# Reading the interface between a minibinder and a phage tail protein

A phenylalanine in a loop near the end of the chain is the landmark of this site on the target, a phage tail protein from bacteria. Besides that aromatic ring, the site offers nonpolar side chains on and between helices, along with several acidic residues. The binder has 70 residues and meets this surface mainly with its first and fourth helices.

Target sequence: MDTTKPQEDLQNQAAANAAALASGDAREITRDVPLKRPGGDLARVLVRRPNAGALRGLSLVELLHMNVTALQTLLPRVTEPMLHKAEVLQLDPADLVTLGTEVASFLVPKAQREQFPSA

Starting binder sequence: SMTIKDLLLEYAKKNHEELYEKLKKAKTIREMYEAFQSVEPPKDSPEMERAFYKAANLLGMLSVDFPNDQ

Co-folded model of the target and the binder:
């Protein structure tokens, strides 16, 4: 019988991340240029499918076109570990392109995505 | 405010000089897609190559519905 403790919260988050990855509701990105943070470099980021709350105040068309201001607003809401707004602006361009395209792919209709499968 | 063209120019400037020069001339999503299709992907790292293919794929998808957007 489990009791609640801080370590259990981390285990619960890991299980939720694994389920989201398995269902296609999240994707894991290894960045080309690790983001430097206290406590170590951040090389891996999980990106979750945005829900209506995450999209609040944002234009879907701007996100599809990888508008950087829109990405700067959205990415903190959908990344684990959370990317701060300022960190999004400091990302290497290749990493920002990769993260932006992953977000956009969640928003593109399925039939259209199937014409241009990710290789 | 930075646009998709501005972002792709920054990517290409660092990783792919030929693509960079072609992107400077591109005015639309369709033309940016054509620029990506006209060059070889970068070989510097798997992550840089991945970004190239993902950008090209997204531009291809957008060019169907928004070919003349900038």
């Amino acid at each position: 019988m489990d009791t609640t403790k801080p370590q259990e919260d981390l285990q619960n988050q890991a299980a939720a991340n694994a389920a989201a990855l398995a269902s296609g509701d999240a994707r894991e990105i290894t960045r080309d240029v690790p983001l430097k943070r206290p406590g170590g470099d951040l090389a891996r980021v999980l990106v979750r499918r945005p829900n209506a709350g995450a999209l609040r105040g944002l234009s879907l068309v701007e996100l599809l076109h990888m508008n950087v201001t829109a990405l700067q607003t959205l990415l903190p809401r959908v990344t684990e570990p959370m990317l701060h707004k300022a960190e999004v602006l400091q990302l290497d361009p290749a990493d920002l392109v990769t993260l932006g395209t992953e977000v956009a792919s969640f928003l593109v209709p399925k039939a259209q995505r199937e014409q241009f499968p990710s290789a | 405010s930075m646009t998709i063209k501005d972002l792709l120019l920054e990517y290409a400037k660092k990783n792919h000089e030929e693509l960079y020069e072609k992107l400077k001339k591109a005015k639309t999503i369709r033309e940016m897609y054509e620029a990506f299709q006209s060059v070889e992907p970068p070989k510097d790292s798997p992550e840089m190559e991945r970004a190239f293919y993902k950008a090209a794929n997204l531009l291809g998808m957008l060019s169907v519905d928004f070919p003349n957007d900038q």

All structures and binding effects described here are computed, and none is measured. Each trial makes one or more changes to the running best and is compared with it. Changes always name binder residues, and target residues are identified as such.

## The central surface and its edges

Does binding survive I4L, Y11E and K54L intact? No, it is predicted to weaken greatly. In the starting design, the binder's I4 rests on target H65 and M66, and its Y11 on target A94. Its K54 lies along target T98 and T101 and forms a salt bridge with target E102. Leucine cannot keep that bridge, and glutamate brings a charge to a nonpolar contact. Either could matter, but the variant cannot be placed reliably and no change is tested alone.

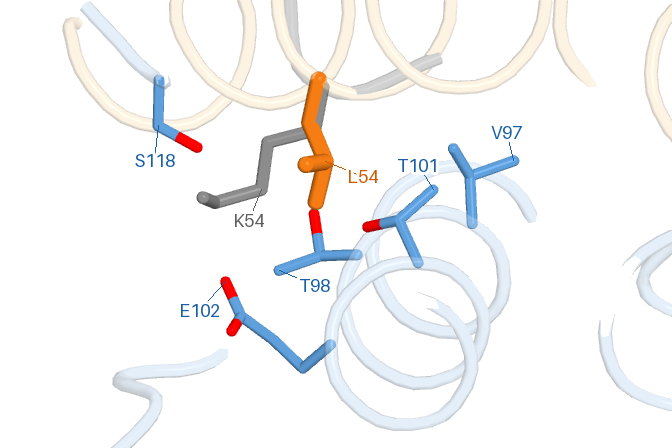
K54L laid onto the earlier design's pose near target V97, T98, T101 and E102, with the old side chain gray, the new one orange and target residues blue. These views use one predicted model apiece and draw its polar contacts as dashes; some don't hold up in repeat predictions, and the text doesn't count them.

Do I4T, E47N and A55V make the binder–target association less stable? No, predicted stability is about the same, and the starting design remains the running best. The binder's E47 sits close to the like charge of target D32, whereas N47 hydrogen-bonds to that residue and to the backbone of target T30. The new T4 trades contact with target M66 for a hydrogen bond to the backbone of target H65, and V55 only grazes the surface. Meanwhile, binder R50 loses target T30 and T98, and binder A51 loses target A94, so gains and losses may cancel.

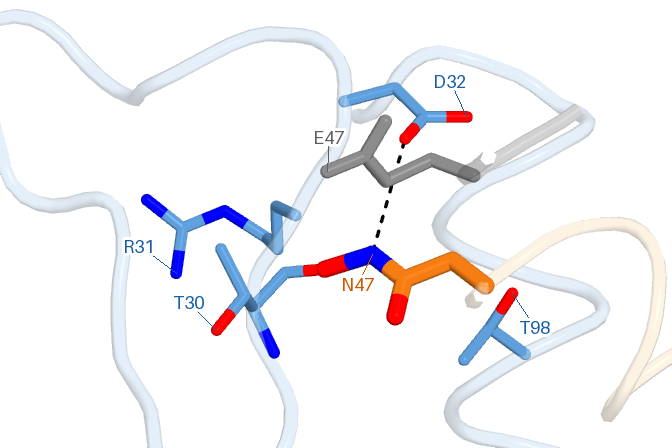
E47N beside target T30, R31, D32 and T98.

Would the variant with M2K and Y11F hurt the binder's grip on the target? Yes, it would be expected to weaken binding. The binder's M2 leans on target V68, and their backbones share a hydrogen bond. Lysine could keep a backbone bond but puts a charge beside the valine, while phenylalanine removes the hydroxyl from binder position 11. The variant's position on the target is uncertain, so the share of each change is unknown.

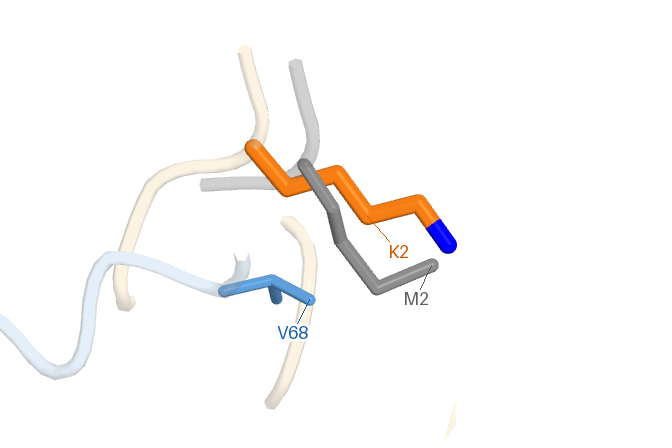
M2K next to target V68.

Assume M2L, L8V and M61V are introduced. Is binding to the target predicted to drop? Yes, it is predicted to drop sharply. Beforehand, binder M2 meets target V68, binder L8 just brushes target V97, and binder M61 reaches across target V108, Q112, R113 and F116. A short, branched valine probably cannot span that last patch. This remains an inference, since the changes come together and yield no dependable complex.

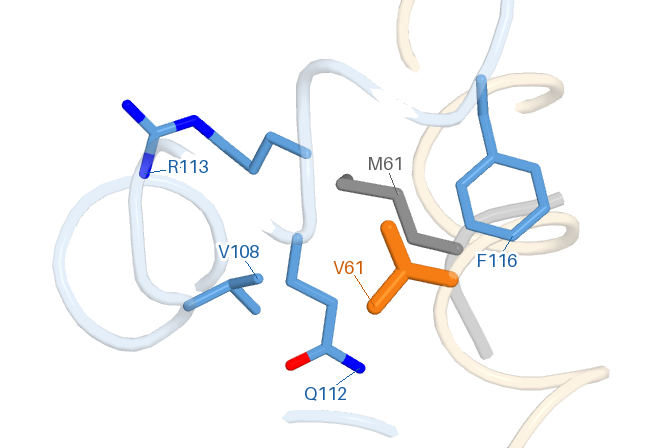
M61V among target V108, Q112, R113 and F116.

## Around target H65, M66 and V108

Does binding come through I29Q intact? No, predicted binding weakens. The binder's I29 lies in its third helix and makes only glancing contact with target H65. The contacts do not explain the loss, and the variant has no trustworthy placement. One possibility is that polar glutamine disturbs the packing of the binder's own helices.

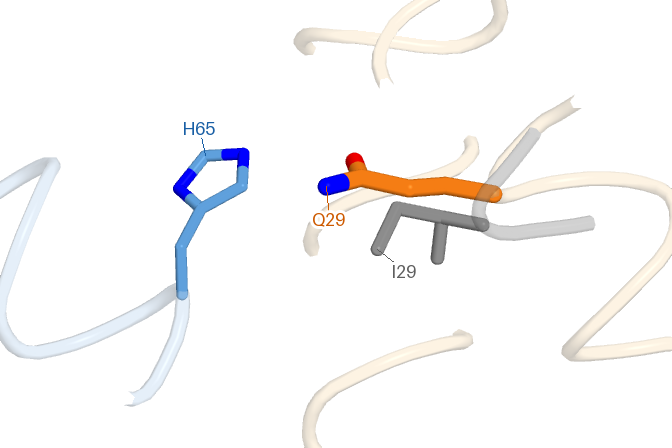
I29Q near target H65.

Does L58M make the association less stable? Yes, the modelled association becomes far less stable. From the fourth helix, the binder's L58 nestles against target M66, T101 and A104. Methionine is also nonpolar, but it is longer, unbranched and more flexible. No clear binding arrangement emerges for it, which suggests that this spot depends on leucine's shape as well as its hydrophobicity.

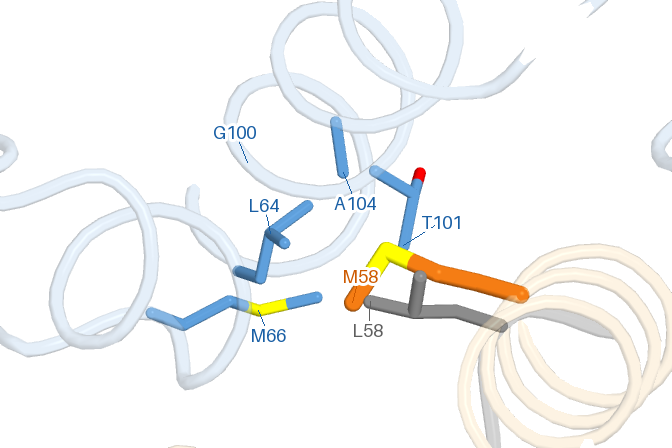
L58M with target L64, M66, T101 and A104.

Would the D65I variant hurt the binder's grip? No, it is predicted to improve it greatly, and this variant becomes the running best. At the end of the fourth helix, binder D65 hydrogen-bonds to target Q112. Isoleucine gives up that bond and sits against target V108 and Q112. Covering a valine with a nonpolar side chain is probably more favorable than holding a charged group there, partly out of water. The gain comes despite the loss of a salt bridge between binder K14 and target D92.

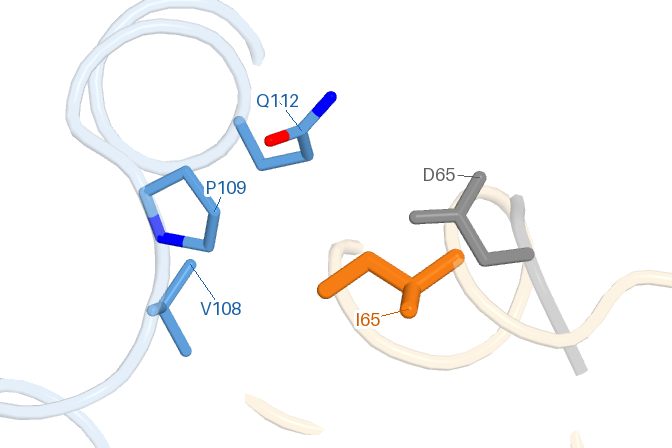
D65I beside target V108, P109 and Q112.

## The face under the first helix

Assume Y11F is introduced alone. Is binding predicted to drop? Yes, it is predicted to fall. Either ring rests on target A94, but with phenylalanine the binder's A51 loses contact with target A94 and V97, even as the bridge from binder K14 to target D92 returns. The tyrosine hydroxyl may help seat the helices, although no hydrogen bond to the target accounts for its value.

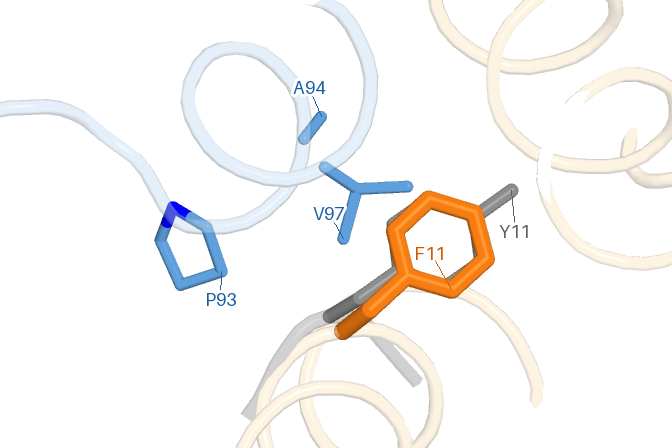
Y11F with target P93, A94 and V97.

Does binding survive L7F and D69S intact? No, it is computed to be much weaker, with no reliable bound structure. In the running best, binder L7 fits against target M66, L96 and V97, while binder D69, in the closing loop, hydrogen-bonds to target H65. A rigid ring may crowd the leucine's site, and serine may be too short to reach the histidine. This trial cannot separate those effects.

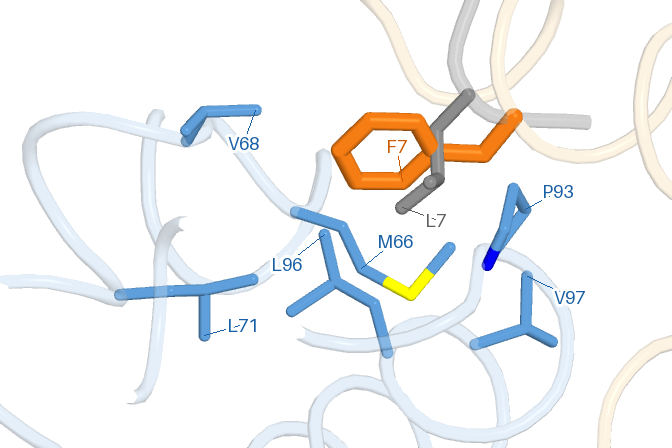
L7F among target M66, V68, L71, L96 and V97.

Does L7G make the binder–target association less stable? Yes, it is predicted to become far less stable. Glycine removes the whole side chain that meets target M66, L96 and V97, and its flexibility can also loosen a helix. Where this variant would sit is unclear, but the single change suggests that the first helix needs a substantial nonpolar side chain here.

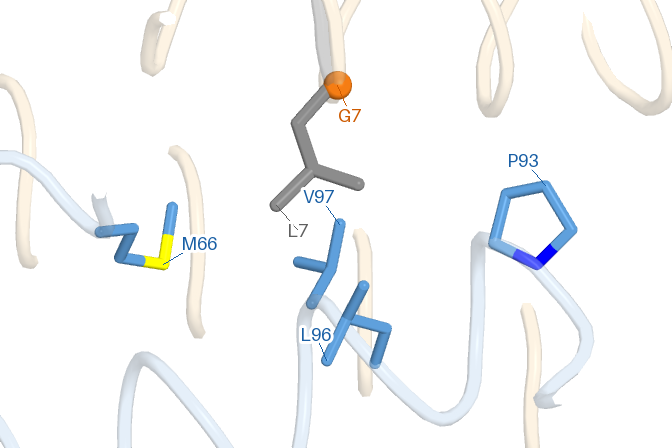
L7G laid onto the earlier design's pose, with target M66, P93, L96 and V97.

## Along the fourth helix and the target's F116 loop

Would the N57M variant hurt the binder's grip on the target? Yes, it would be expected to weaken binding greatly. The binder's N57 touches target F116 and hydrogen-bonds to its backbone. Methionine keeps the contact, but its side chain cannot donate a hydrogen bond. Loops often leave backbone groups free for a partner, so the lost bond is the likely cost, even beside a hydrophobic ring.

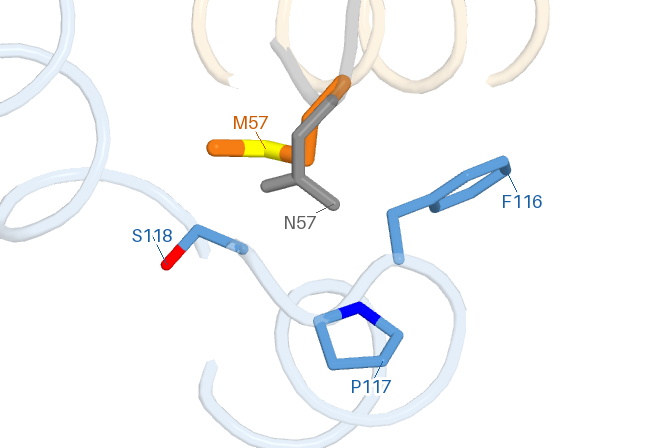
N57M beside target F116, P117 and S118.

Suppose G60S and M61E are introduced together. Is binding predicted to drop? Yes, steeply. The binder's G60 scarcely reaches target F116, while its M61 covers target V108, Q112, R113 and F116. Glutamate places a charge against the valine and the ring, and serine adds bulk next door. The variant cannot be positioned with confidence, but the result fits the trial containing M61V, in that position 61 may need both length and nonpolar character.

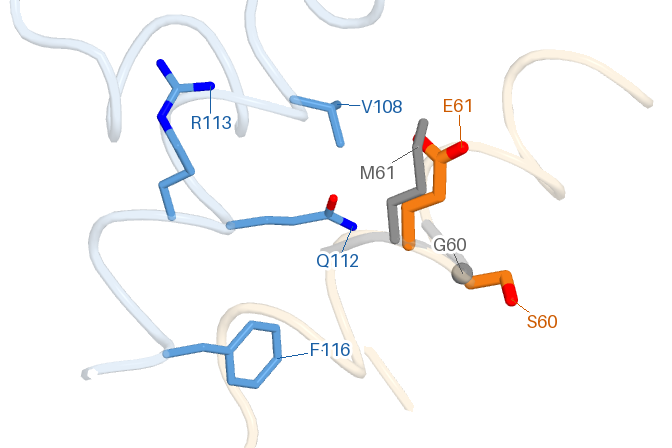
M61E and G60S with target V108, Q112, R113 and F116.

Does binding stay intact with R50K and V64S? No, it is predicted to weaken. Lysine at binder position 50 keeps arginine's hydrogen bond to the backbone of target T30 and its contact with target T98. Serine at position 64 only skims target F116, where valine sits against it, and binder E47 also slips away from target D32. Reduced cover of the ring is a plausible cause, though neither change is isolated.

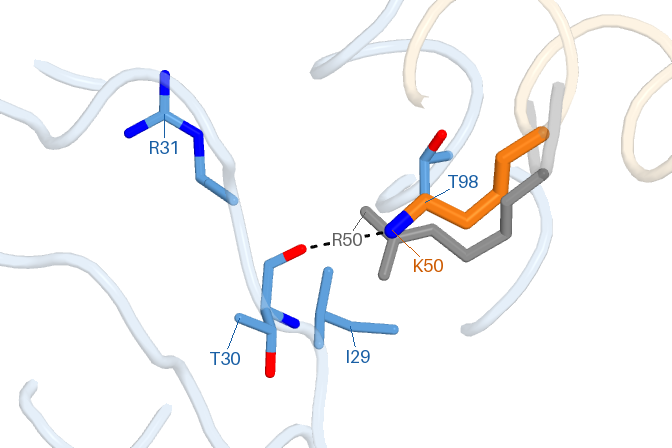
R50K near target I29, T30, R31 and T98.

## The flanks of the site

Do Y11W and F66R make the association less stable? Yes, computed stability falls a long way, and the bound arrangement becomes uncertain. In the running best, the binder's F66 reaches from the loop after the fourth helix onto target V61, L64 and H65. Arginine would bring a charge to that largely nonpolar patch, while tryptophan may be too bulky over target A94. Either or both could be responsible.

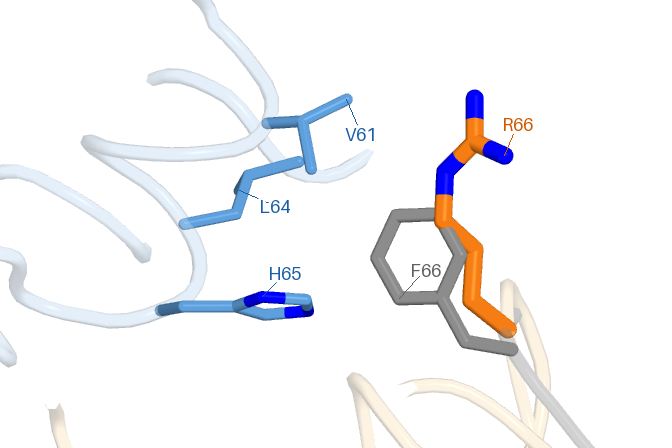
F66R beside target V61, L64 and H65.

Would the variant with E47K and M48A hurt the binder's grip? No, it is predicted to improve it, and both changes join D65I in the running best. Whereas binder E47 faces the like charge of target D32, K47 forms salt bridges with target D92 and D95 and touches target A94. Binder position 48 makes little contact before or after. Elsewhere, binder K14 regains its bridge to target D92, and binder N57 loses its packing against target F116. Matching the acidic patch with a positive charge is the likeliest benefit, though M48A may contribute.

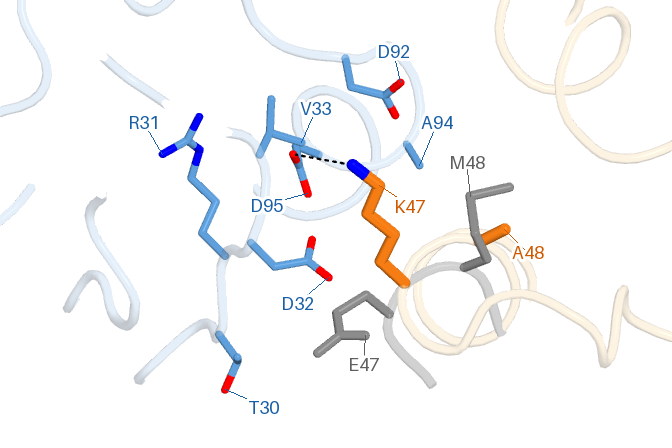
E47K and M48A with target D32, D92, A94 and D95.

Assume T3N, N15Y and N57R are introduced. Is binding to the target predicted to drop? No, it is predicted to rise, and all three are carried into the running best. The binder's R57 keeps asparagine's hydrogen bond to the backbone of target F116, adds another to the backbone of target R113, and lies along target F116, P117 and S118. Where binder N15 hardly reaches target A94, Y15 rests on it and hydrogen-bonds to target D92.

The new N3 makes only faint contact, where threonine makes no steady one, but its neighbors M2 and I4 gain backbone hydrogen bonds with target V68 and H65, respectively. Binder L7 shifts from target V97 to V68, and binder E10 leaves target P93. With so much moving at once, no single change earns the credit.

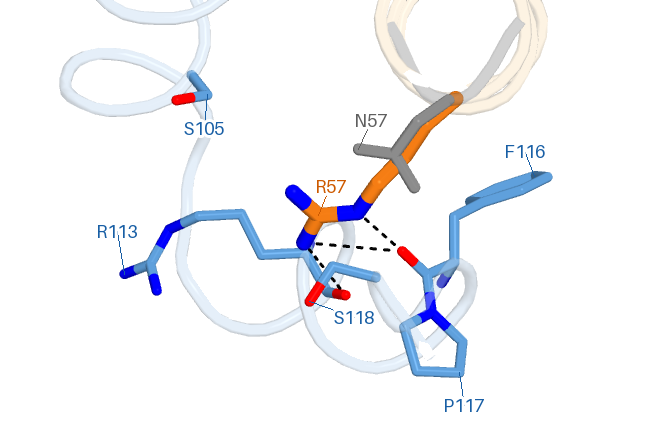
N57R with target R113, F116, P117 and S118.

Does binding survive K47I, A55K and R57P intact? No, it is predicted to weaken greatly, so the running best stands. The binder's I47 touches target R31 but forfeits the salt bridges to target D92 and D95. Its K55 presses a charged side chain against nonpolar target M66 and V97, where alanine makes little contact. Its P57 still meets target F116 and S118, but loses the hydrogen bonds to the target's backbone and may distort the helix. Binder L7 and L58 also lose target V68 and M66, respectively. Any of the changes could be costly.

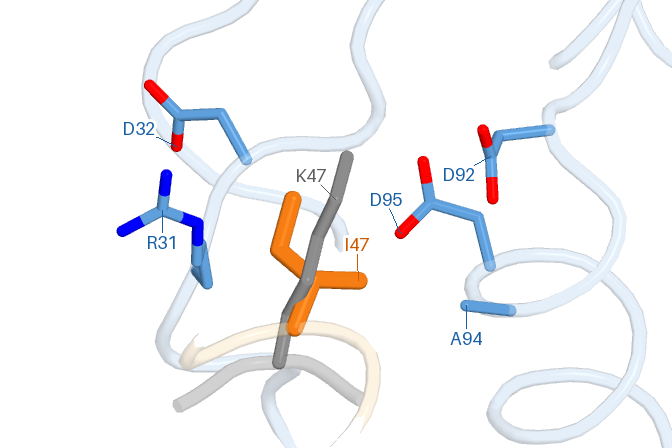
K47I near target R31, D32, D92, A94 and D95.

## The whole interface

The best design overall carries T3N, N15Y, E47K, M48A, N57R and D65I. It is predicted to bind far better than the starting design, and its interface is modelled with confidence.

Final binder sequence: SMNIKDLLLEYAKKYHEELYEKLKKAKTIREMYEAFQSVEPPKDSPKAERAFYKAARLLGMLSVIFPNDQ

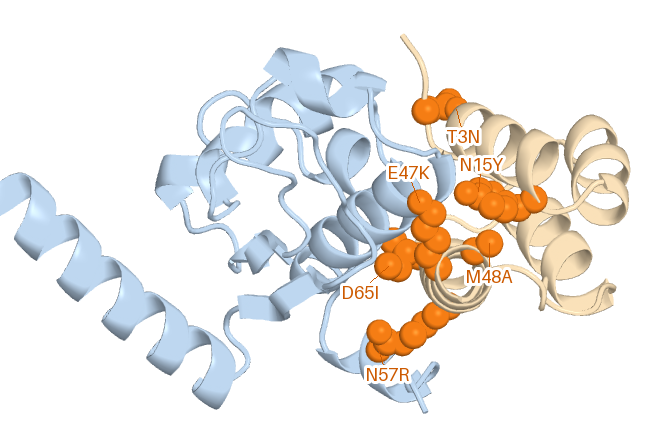
The whole final complex, with the target pale blue, the binder pale orange and side chains that differ from the start as orange spheres.

The predictions favor a closely fitted nonpolar center, with leucines at binder positions 7 and 58 around target M66 and tyrosine at position 11 over target A94 and V97. They also favor isoleucine over aspartate at binder position 65, near target V108 and Q112. The binder's M61, V64 and F66 extend this nonpolar face, although the evidence for them comes from combined changes.

Around that center, the favored designs place a hydrogen-bond donor, asparagine or arginine, at binder position 57 to meet the backbone of the target's F116 loop. The best design also answers the target's acids, pairing binder K47 with target D92 and D95, binder K14 and Y15 with target D92, binder R50 with target D32, and binder K54 with target E102. None of those positions is tested alone.

The predictions argue against removing or reshaping the central leucines, dropping the hydroxyl of binder Y11, making binder I29 polar, or giving up the donor at position 57. More tentatively, they also disfavor charges on the nonpolar patches and proline within the fourth helix.